The target is a MarR family DNA-binding transcriptional regulator from Bacteroidota.

Target sequence: MSKEIEFHFKSPTDSPGYLLGQVTMLWQRKLKKVLDPLDLTHTQFVLLASLGWLSKTNDNVTQVDIAKQSNADRMMVSKVLRTLEDKDFITRQEHETDTRAKTIKLTNKGEKILQKALVAVENADLDFFSFLDSKLASFNKYLVQLIDKNQD

Starting minibinder sequence: EKKLTKAEREAERALAYRLHRNAQDGYQDKYKDYLADGGDPNDEEAVAEIKAELDYMTVMFYRFLAWIEEQAQ

Predicted complex (target, then binder):
């Protein structure tokens, strides 16, 4: 019985799903290598970047705004913002019209570290995918097609 | 269906172990970031969620080793 069961599997390295998982892990580790010297986790970077983006047009950015922009869990956002405040990358003030909200701003130190992180992450991303060379545009196109085909 | 030579199987094993080490290192990095983000190490559901990808990759690792054994002449 058991020896009559045949598995018609190709090598796991012929599996796009397995390869995507491996590539994602390696890419995330690449980003961590460039963020660690800046004393940022990926989540800390994303929240700082969200704050920087929102601050371009909003003088009263709140924790709720950041959570919405970053599509992040509100409890996690609260903890991470406290860590960023402890690092002197942001400040928090009471919101003038909503006592449960706080206005969040980048400090000068926060602005400088965010700019370094934006450059470092962009360079790491370009380096990670550089071997694709002229095929990068096609690679991105296929990824977008997969996203489009598999959204509900 | 083409079988692999001994040298080819040795290369595939090296690849399988390298990919598994990548998954283990990836989990360790995610766990470190979880703690650095204020995560509670005693939150079993959160820690299990971080580990879930490693668990999947571990299954794929053993599947890879099994496939290599099937390629012996």
């Amino acid at each position: 019985m058991s020896k009559e069961i045949e598995f018609h599997f190709k090598s796991p390295t012929d599996s796009p799903g397995y390869l995507l998982g491996q590539v994602t892990m390696l890419w995330q580790r690449k980003l961590k290598k460039v963020l660690d010297p800046l004393d940022l986790t990926h989540t800390q970077f994303v929240l700082l970047a969200s704050l920087g983006w929102l601050s371009k047009t909003n003088d009263n950015v709140t924790q709720v705004d950041i959570a919405k922009q970053s599509n992040a869990d509100r409890m996690m956002v609260s903890k991470v913002l406290r860590t960023l405040e402890d690092k002197d990358f942001i400040t928090r003030q009471e919101h003038e019209t909503d006592t449960r909200a706080k206005t969040i701003k980048l400090t000068n130190k926060g602005e400088k570290i965010l700019q370094k992180a934006l450059v470092a992450v962009e360079n790491a991303d370009l380096d990670f995918f550089s071997f694709l060379d002229s095929k990068l545009a096609s690679f991105n196109k296929y990824l977008v097609q997969l996203i489009d085909k598999n959204q509900d | 269906e083409k079988k692999l030579t001994k040298a080819e199987r040795e290369a595939e094993r090296a690849l399988a172990y390298r990919l598994h080490r990548n998954a283990q290192d990836g989990y360790q990095d995610k766990y470190k970031d979880y703690l650095a983000d204020g995560g509670d190490p005693n939150d079993e559901e959160a820690v299990a969620e971080i580990k879930a990808e490693l668990d999947y990759m571990t299954v794929m690792f053993y599947r890879f080793l099994a496939w290599i054994e099937e390629q012996a002449q």

All structures and outcomes below are computed predictions, plausible but not checked by experiment.

## Mutant 1: positions 32 and 57

With glutamate in place of Lys32 and glutamine in place of Met57, the binder ranks better, and this mutant becomes the baseline. On helix 1, the binder's lysine has no stable partner, whereas Glu32 forms a salt bridge with the target's own Lys32. On helix 2, Gln57 keeps methionine's packing against target Tyr18, Gln22 and Met25, loses Gly21, and adds hydrogen bonds to Gln22 and the Tyr18 backbone. Binder Trp67 also gains a hydrogen bond to the backbone of target Lys10. Either mutation could contribute to the gain.

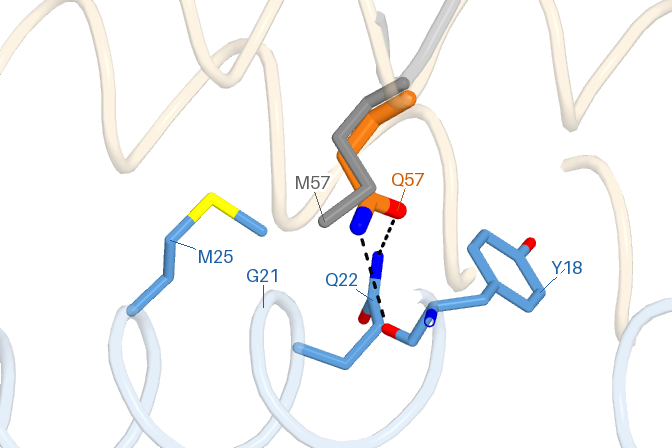
Glutamine (orange) in place of binder Met57 (gray), with target Tyr18, Gly21, Gln22 and Met25 in blue. Here and below, any dashes link polar atoms that lie close in one sampled model; a bond that most other predictions lack is treated as absent in the text.

## Mutant 2: positions 32 and 53

Leucine in place of Glu32 and arginine in place of Glu53 make a poorer predicted binder, so neither is kept. Leu32 gives up the salt bridge and only grazes target Lys32. Arg53, on helix 2, still rests against target Met25 and adds a hydrogen bond to Gln28. Losing two negative charges near a basic stretch of the target may be the cost, though the mutations cannot be separated here.

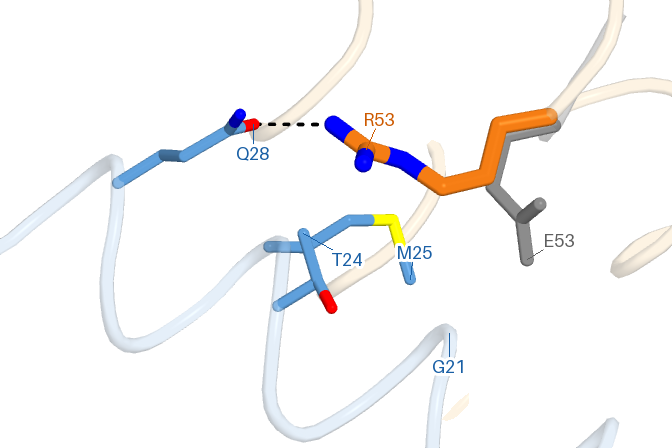
Arginine in place of binder Glu53, with target Gly21, Thr24, Met25 and Gln28.

## Mutant 3: positions 19 and 37

This mutant has phenylalanine in place of Leu19 and leucine in place of Asp37, both on helix 1. It ranks far worse and is dropped. Phe19 keeps the contacts with target Tyr18 and Gln22 and also reaches the target's Pro12 and Leu19, while binder Glu12 gains a hydrogen bond to target Ser11.

Leu37, however, retains only the packing against target Val80. Aspartate's hydrogen bonds to target Thr41 and Gln44 disappear, as do those from the binder's Ala36 backbone to Gln44 and from its Trp67 to target Lys10. A hydrocarbon side chain facing polar groups at position 37 is the likely problem.

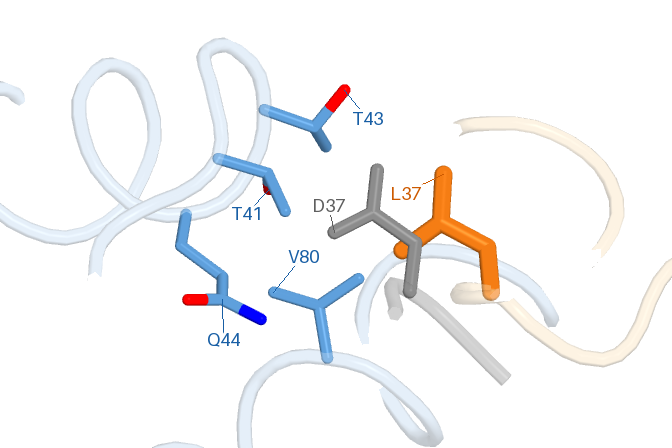
Leucine in place of binder Asp37, with target Thr41, Thr43, Gln44 and Val80.

## Mutant 4: positions 19 and 37

Phenylalanine in place of Leu19, now with glutamate in place of Asp37, ranks about level with the baseline, which stays. Phe19 sits much as before, without reaching target Pro12. Glu37 hydrogen-bonds to target Thr41 and Thr43 and lies against Val80, although the bonds to Gln44 are lost. Only position 37 differs from mutant 3, so that large drop points to leucine. This site appears to want a hydrogen-bond acceptor, with some latitude in length.

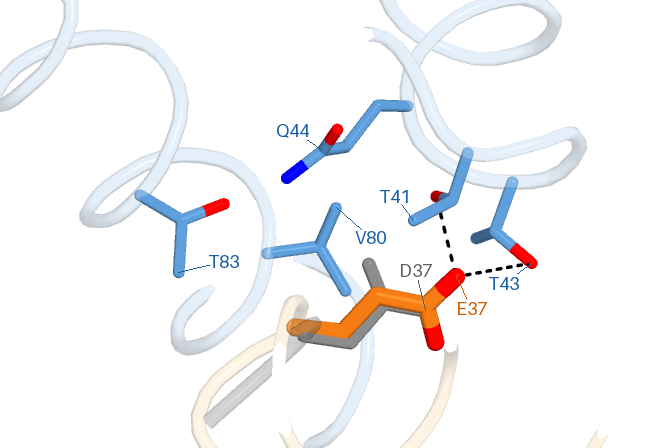
Glutamate in place of binder Asp37, with target Thr41, Thr43, Gln44, Val80 and Thr83.

## Mutant 5: positions 1 and 19

The predicted effect of arginine in place of Glu1 and glutamine in place of Leu19 is neutral, and neither is carried forward. Position 1, in the terminal loop, has no lasting contact either way. Gln19 preserves leucine's packing with target Tyr18 and Gln22 and its backbone hydrogen bond to Gln22. It adds a hydrogen bond to Tyr18, with no evident benefit.

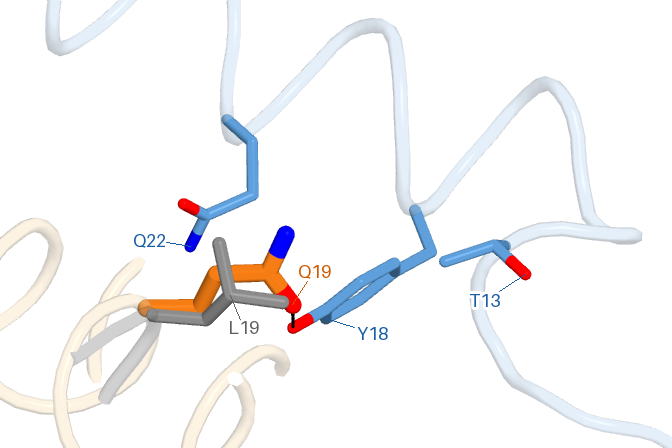
Glutamine in place of binder Leu19, with target Thr13, Tyr18 and Gln22.

## Mutant 6: positions 1 and 19

Tyrosine in place of Glu1 and aspartate in place of Leu19 leave the ranking about the same, so the baseline stands. Tyr1 finds no steady partner. Asp19 behaves like glutamine, keeping the old contacts and hydrogen-bonding to target Tyr18. Such a bond may only repay the cost of taking a polar group out of water.

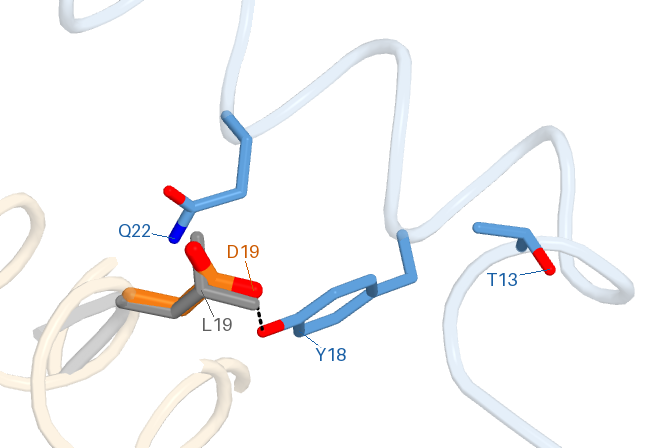
Aspartate in place of binder Leu19, with target Thr13, Tyr18 and Gln22.

## Mutant 7: position 32

Glutamine in place of Glu32 has little predicted effect and is not kept. The salt bridge to target Lys32 fades to a glancing contact, so this bridge appears dispensable, perhaps because binder Asp33 pairs with the same lysine. The gain in mutant 1 may therefore owe more to position 57, or to removing the binder's positive charge at 32.

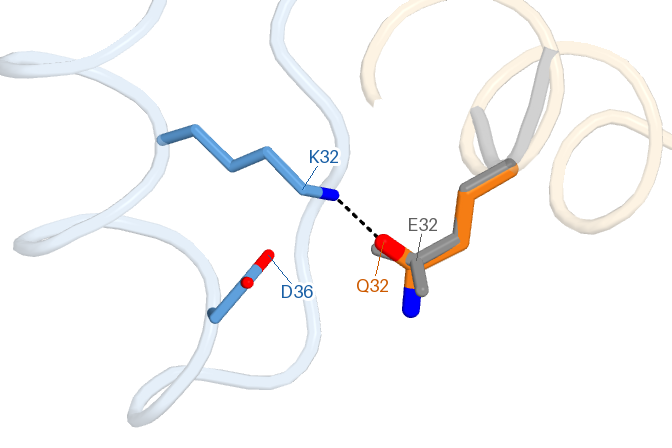
Glutamine in place of binder Glu32, with target Lys32 and Asp36.

## Mutant 8: position 19

Histidine in place of Leu19 gives a better predicted binder and becomes part of the baseline. His19 keeps the packing against target Tyr18 and Gln22 and the backbone bond to Gln22, and adds a hydrogen bond to Tyr18. Elsewhere, binder Gln57 and Trp67 lose their bonds to the target backbone, and binder Arg63 leaves target Phe7.

The contacts alone don't explain the gain, since glutamine and aspartate also bond to Tyr18. Histidine may benefit from combining a flat ring with polar atoms, whereas the other replacements offer just one or the other.

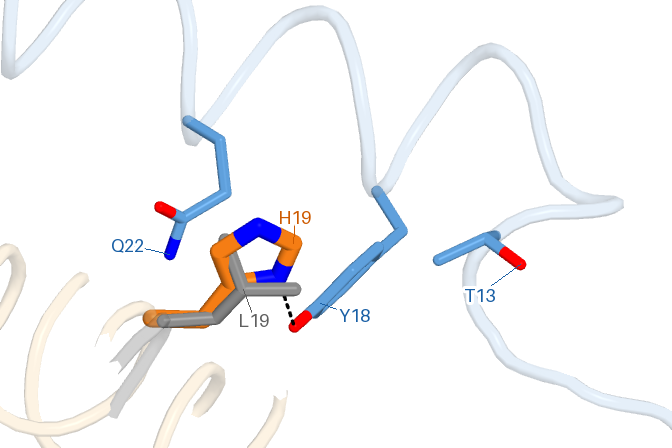
Histidine in place of binder Leu19, with target Thr13, Tyr18 and Gln22.

## Mutant 9: positions 53 and 57

With aspartate in place of Glu53 and tyrosine in place of Gln57, the predicted effect is positive, and both join the baseline. The shorter Asp53 largely withdraws from target Met25. Where Gln57 touches target Tyr18 and Met25 and bonds to Gln22, Tyr57 spreads across Tyr18, Gly21, Gln22 and Met25 and hydrogen-bonds to the backbone of Tyr18 and Gln22. Glycine leaves a hollow on a helix surface, which a ring can cover while its hydroxyl reaches the main chain. That plausibly explains the gain, although tyrosine is not tested alone.

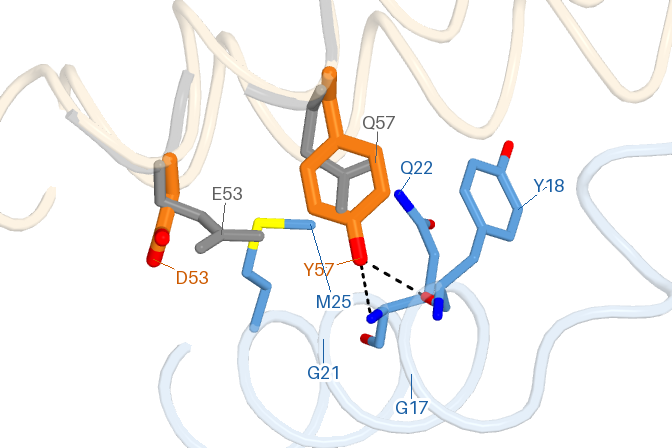
Tyrosine in place of binder Gln57 and aspartate in place of Glu53, with target Gly17, Tyr18, Gly21, Gln22 and Met25.

## Mutant 10: position 38

Leucine in place of Gly38, in the loop after helix 1, ranks about the same and is left behind. Glycine only brushes target Lys79, and leucine adds an equally faint contact with Thr83, while binder Ala36 loses its backbone bond to target Gln44. The larger side chain seems to find little to hold.

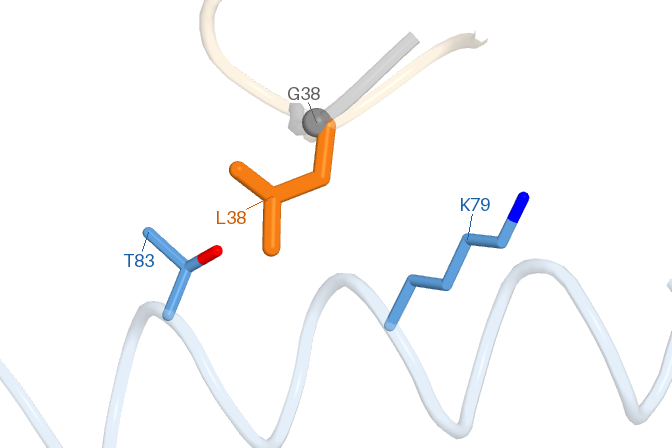
Leucine in place of binder Gly38, with target Lys79 and Thr83.

## Mutant 11: position 32

Glutamine in place of Glu32, tried on the updated baseline, is again neutral, and glutamate stays. The salt bridge with target Lys32 once more dwindles to a slight touch, supporting the view that this position need not be charged.

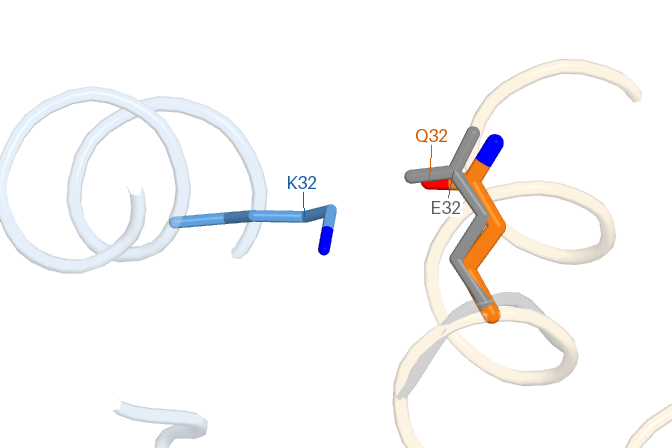
Glutamine in place of binder Glu32, with target Lys32.

## Mutant 12: positions 23 and 56

Proline in place of Ala23 and arginine in place of Tyr56 make a far poorer predicted binder, which is discarded. In the baseline, Ala23 sits against target Met25 and Tyr56, on helix 2, skims target Tyr18. The mutant cannot be placed reliably on the target, so its contacts are unknown. Proline lacks the amide hydrogen that a helix needs and may disrupt helix 1, but Arg56 could contribute too.

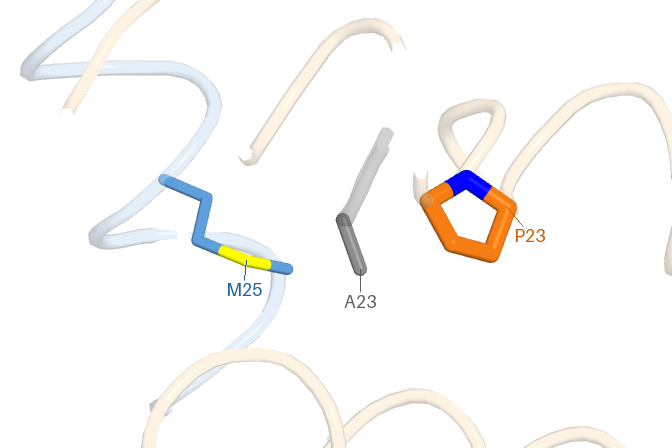
Proline in place of binder Ala23, overlaid on the baseline's pose, with target Met25.

## Mutant 13: positions 33 and 38

The ranking hardly moves with glutamate in place of Asp33 and aspartate in place of Gly38, so the baseline holds. On helix 1, Glu33 trades the salt bridge with target Lys32 for packing against it and a hydrogen bond to the His42 backbone. It still touches target Thr41 and remains near the like charge of Asp36. Asp38 only grazes target Lys79 and Thr83. The gains and losses may simply cancel.

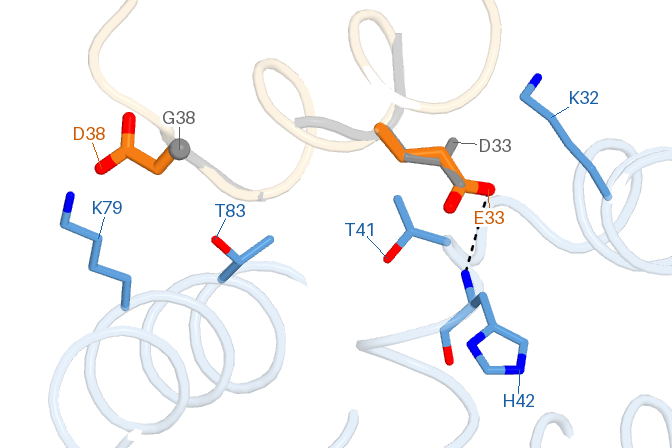
Glutamate in place of binder Asp33 and aspartate in place of Gly38, with target Lys32, Thr41, His42, Lys79 and Thr83.

## Mutant 14: positions 23 and 56

With valine in place of Ala23 and lysine in place of Tyr56, the design ranks worse and is not kept. Val23 still meets target Met25, while Lys56 loses tyrosine's light contact with target Tyr18. The neighboring binder Tyr57 loses its hydrogen bonds to the target backbone and its packing against Gln22. Either the branched valine or the missing ring at 56 may shift how Tyr57 sits.

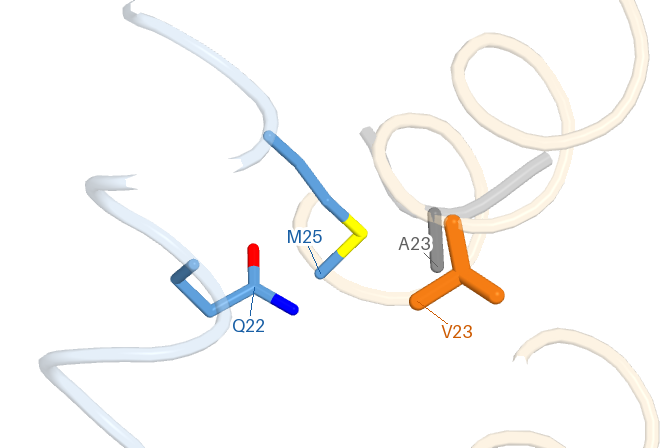
Valine in place of binder Ala23, with target Gln22 and Met25.

## Mutant 15: position 57

Glutamate in place of Tyr57 has a negative predicted effect, so tyrosine stays. Glu57 touches and hydrogen-bonds to target Tyr18 but gives up Gly21, Gln22, Met25 and the backbone bonds. Farther along helix 2, binder Met60 leaves target Pro12, and binder Phe64 exchanges target Thr13 for Ser11 and Tyr18. This single mutation suggests that the patch favors broad coverage by an uncharged side chain.

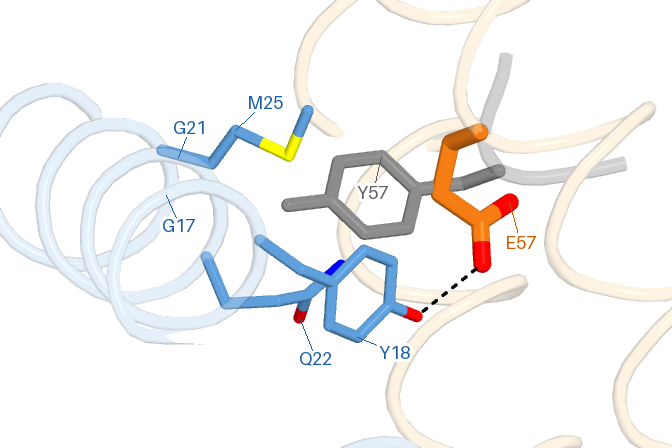
Glutamate in place of binder Tyr57, with target Gly17, Tyr18, Gly21, Gln22 and Met25.

## Mutant 16: positions 30 and 33

A mutant with glutamate in place of Lys30 and leucine in place of Asp33 ranks worse and is set aside. Position 30, on helix 1, loses a marginal contact with target Gln28. Leu33 lies against target Lys32 and Thr41 and avoids the repulsion from Asp36, but has no salt bridge. Unlike Glu33, it makes no hydrogen bond in exchange, which may explain the drop, although the charge reversal at 30 could also matter.

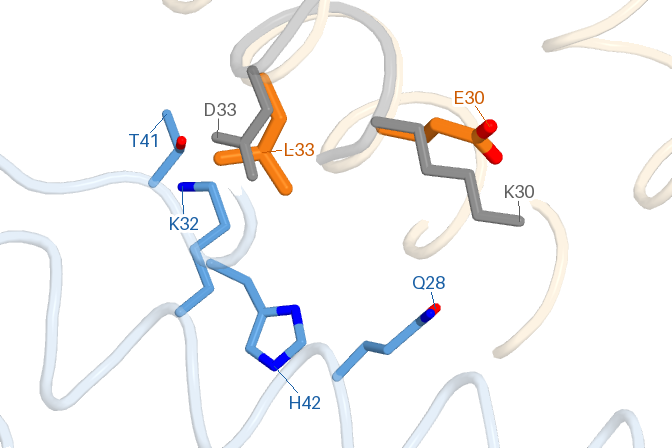
Leucine in place of binder Asp33 and glutamate in place of Lys30, with target Gln28, Lys32, Thr41 and His42.

## Mutant 17: position 25

Leucine in place of Asp25, on helix 1, gives a comparable predicted binder, and the baseline is unchanged. The salt bridge to target Arg29 goes, but the packing against it remains. Binder Asp29 also pairs with that arginine, which may make the bridge from position 25 redundant.

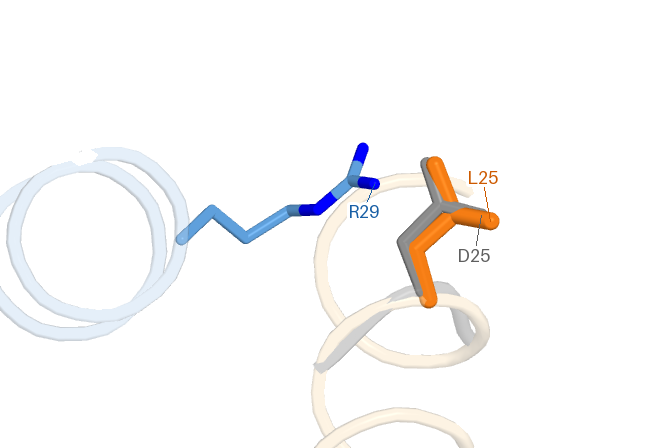
Leucine in place of binder Asp25, with target Arg29.

## Mutant 18: position 25

Asparagine in place of Asp25 ranks about the same, so aspartate stays. Asn25 rests against target Arg29 without a salt bridge. Because it keeps roughly aspartate's shape, it is a cleaner indication that the charge adds little here.

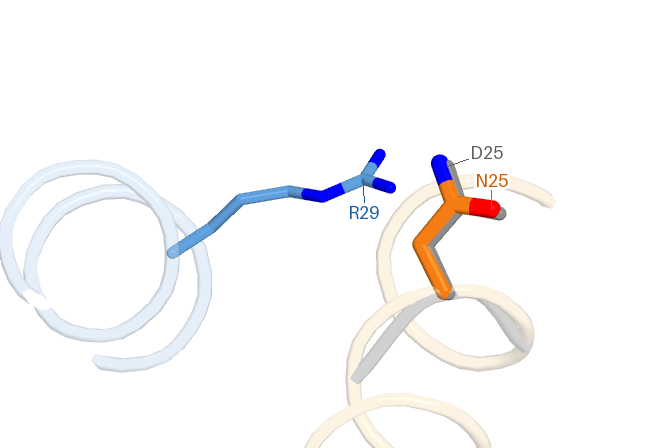
Asparagine in place of binder Asp25, with target Arg29.

## The resulting design and what the predictions favor

Mutant 9 is the best overall. It carries His19, Glu32, Asp53 and Tyr57, ranks far better than the start, and has a confidently predicted interface.

Final sequence: EKKLTKAEREAERALAYRHHRNAQDGYQDKYEDYLADGGDPNDEEAVAEIKADLDYYTVMFYRFLAWIEEQAQ

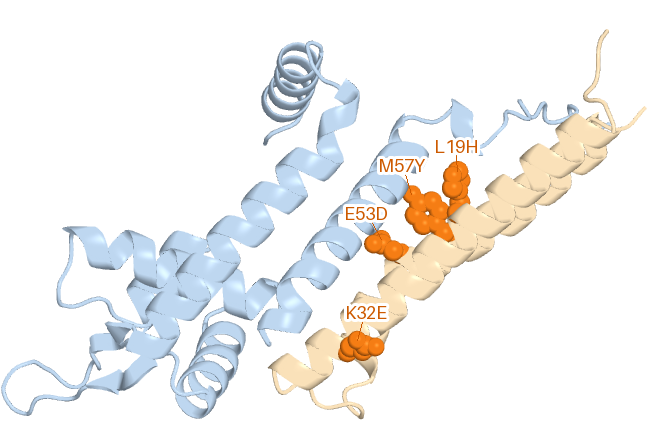
The final complex, with the target in pale blue, the binder in pale orange and the side chains that differ from the start as orange spheres.

Around target Tyr18, Gly21, Gln22 and Met25, the predictions favor rings that both pack and hydrogen-bond: histidine at binder position 19 and tyrosine at 57. Binder Met60, Phe64 and Trp67 extend the packing over target Lys10 to Thr13, though no mutant tests them.

At the far end of helix 1, the predictions favor aspartate or glutamate at 37, facing target Thr41, and probably at 33, beside target Lys32. The salt bridges from binder positions 25 and 32 are individually expendable, and the mutations at 1 and 38 make little difference.

The clearest things to avoid are leucine at 37 and glutamate at 57. On the less certain evidence of paired mutations, the predictions also favor keeping a small, helix-friendly alanine at 23, tyrosine at 56 and an acidic side chain at 53.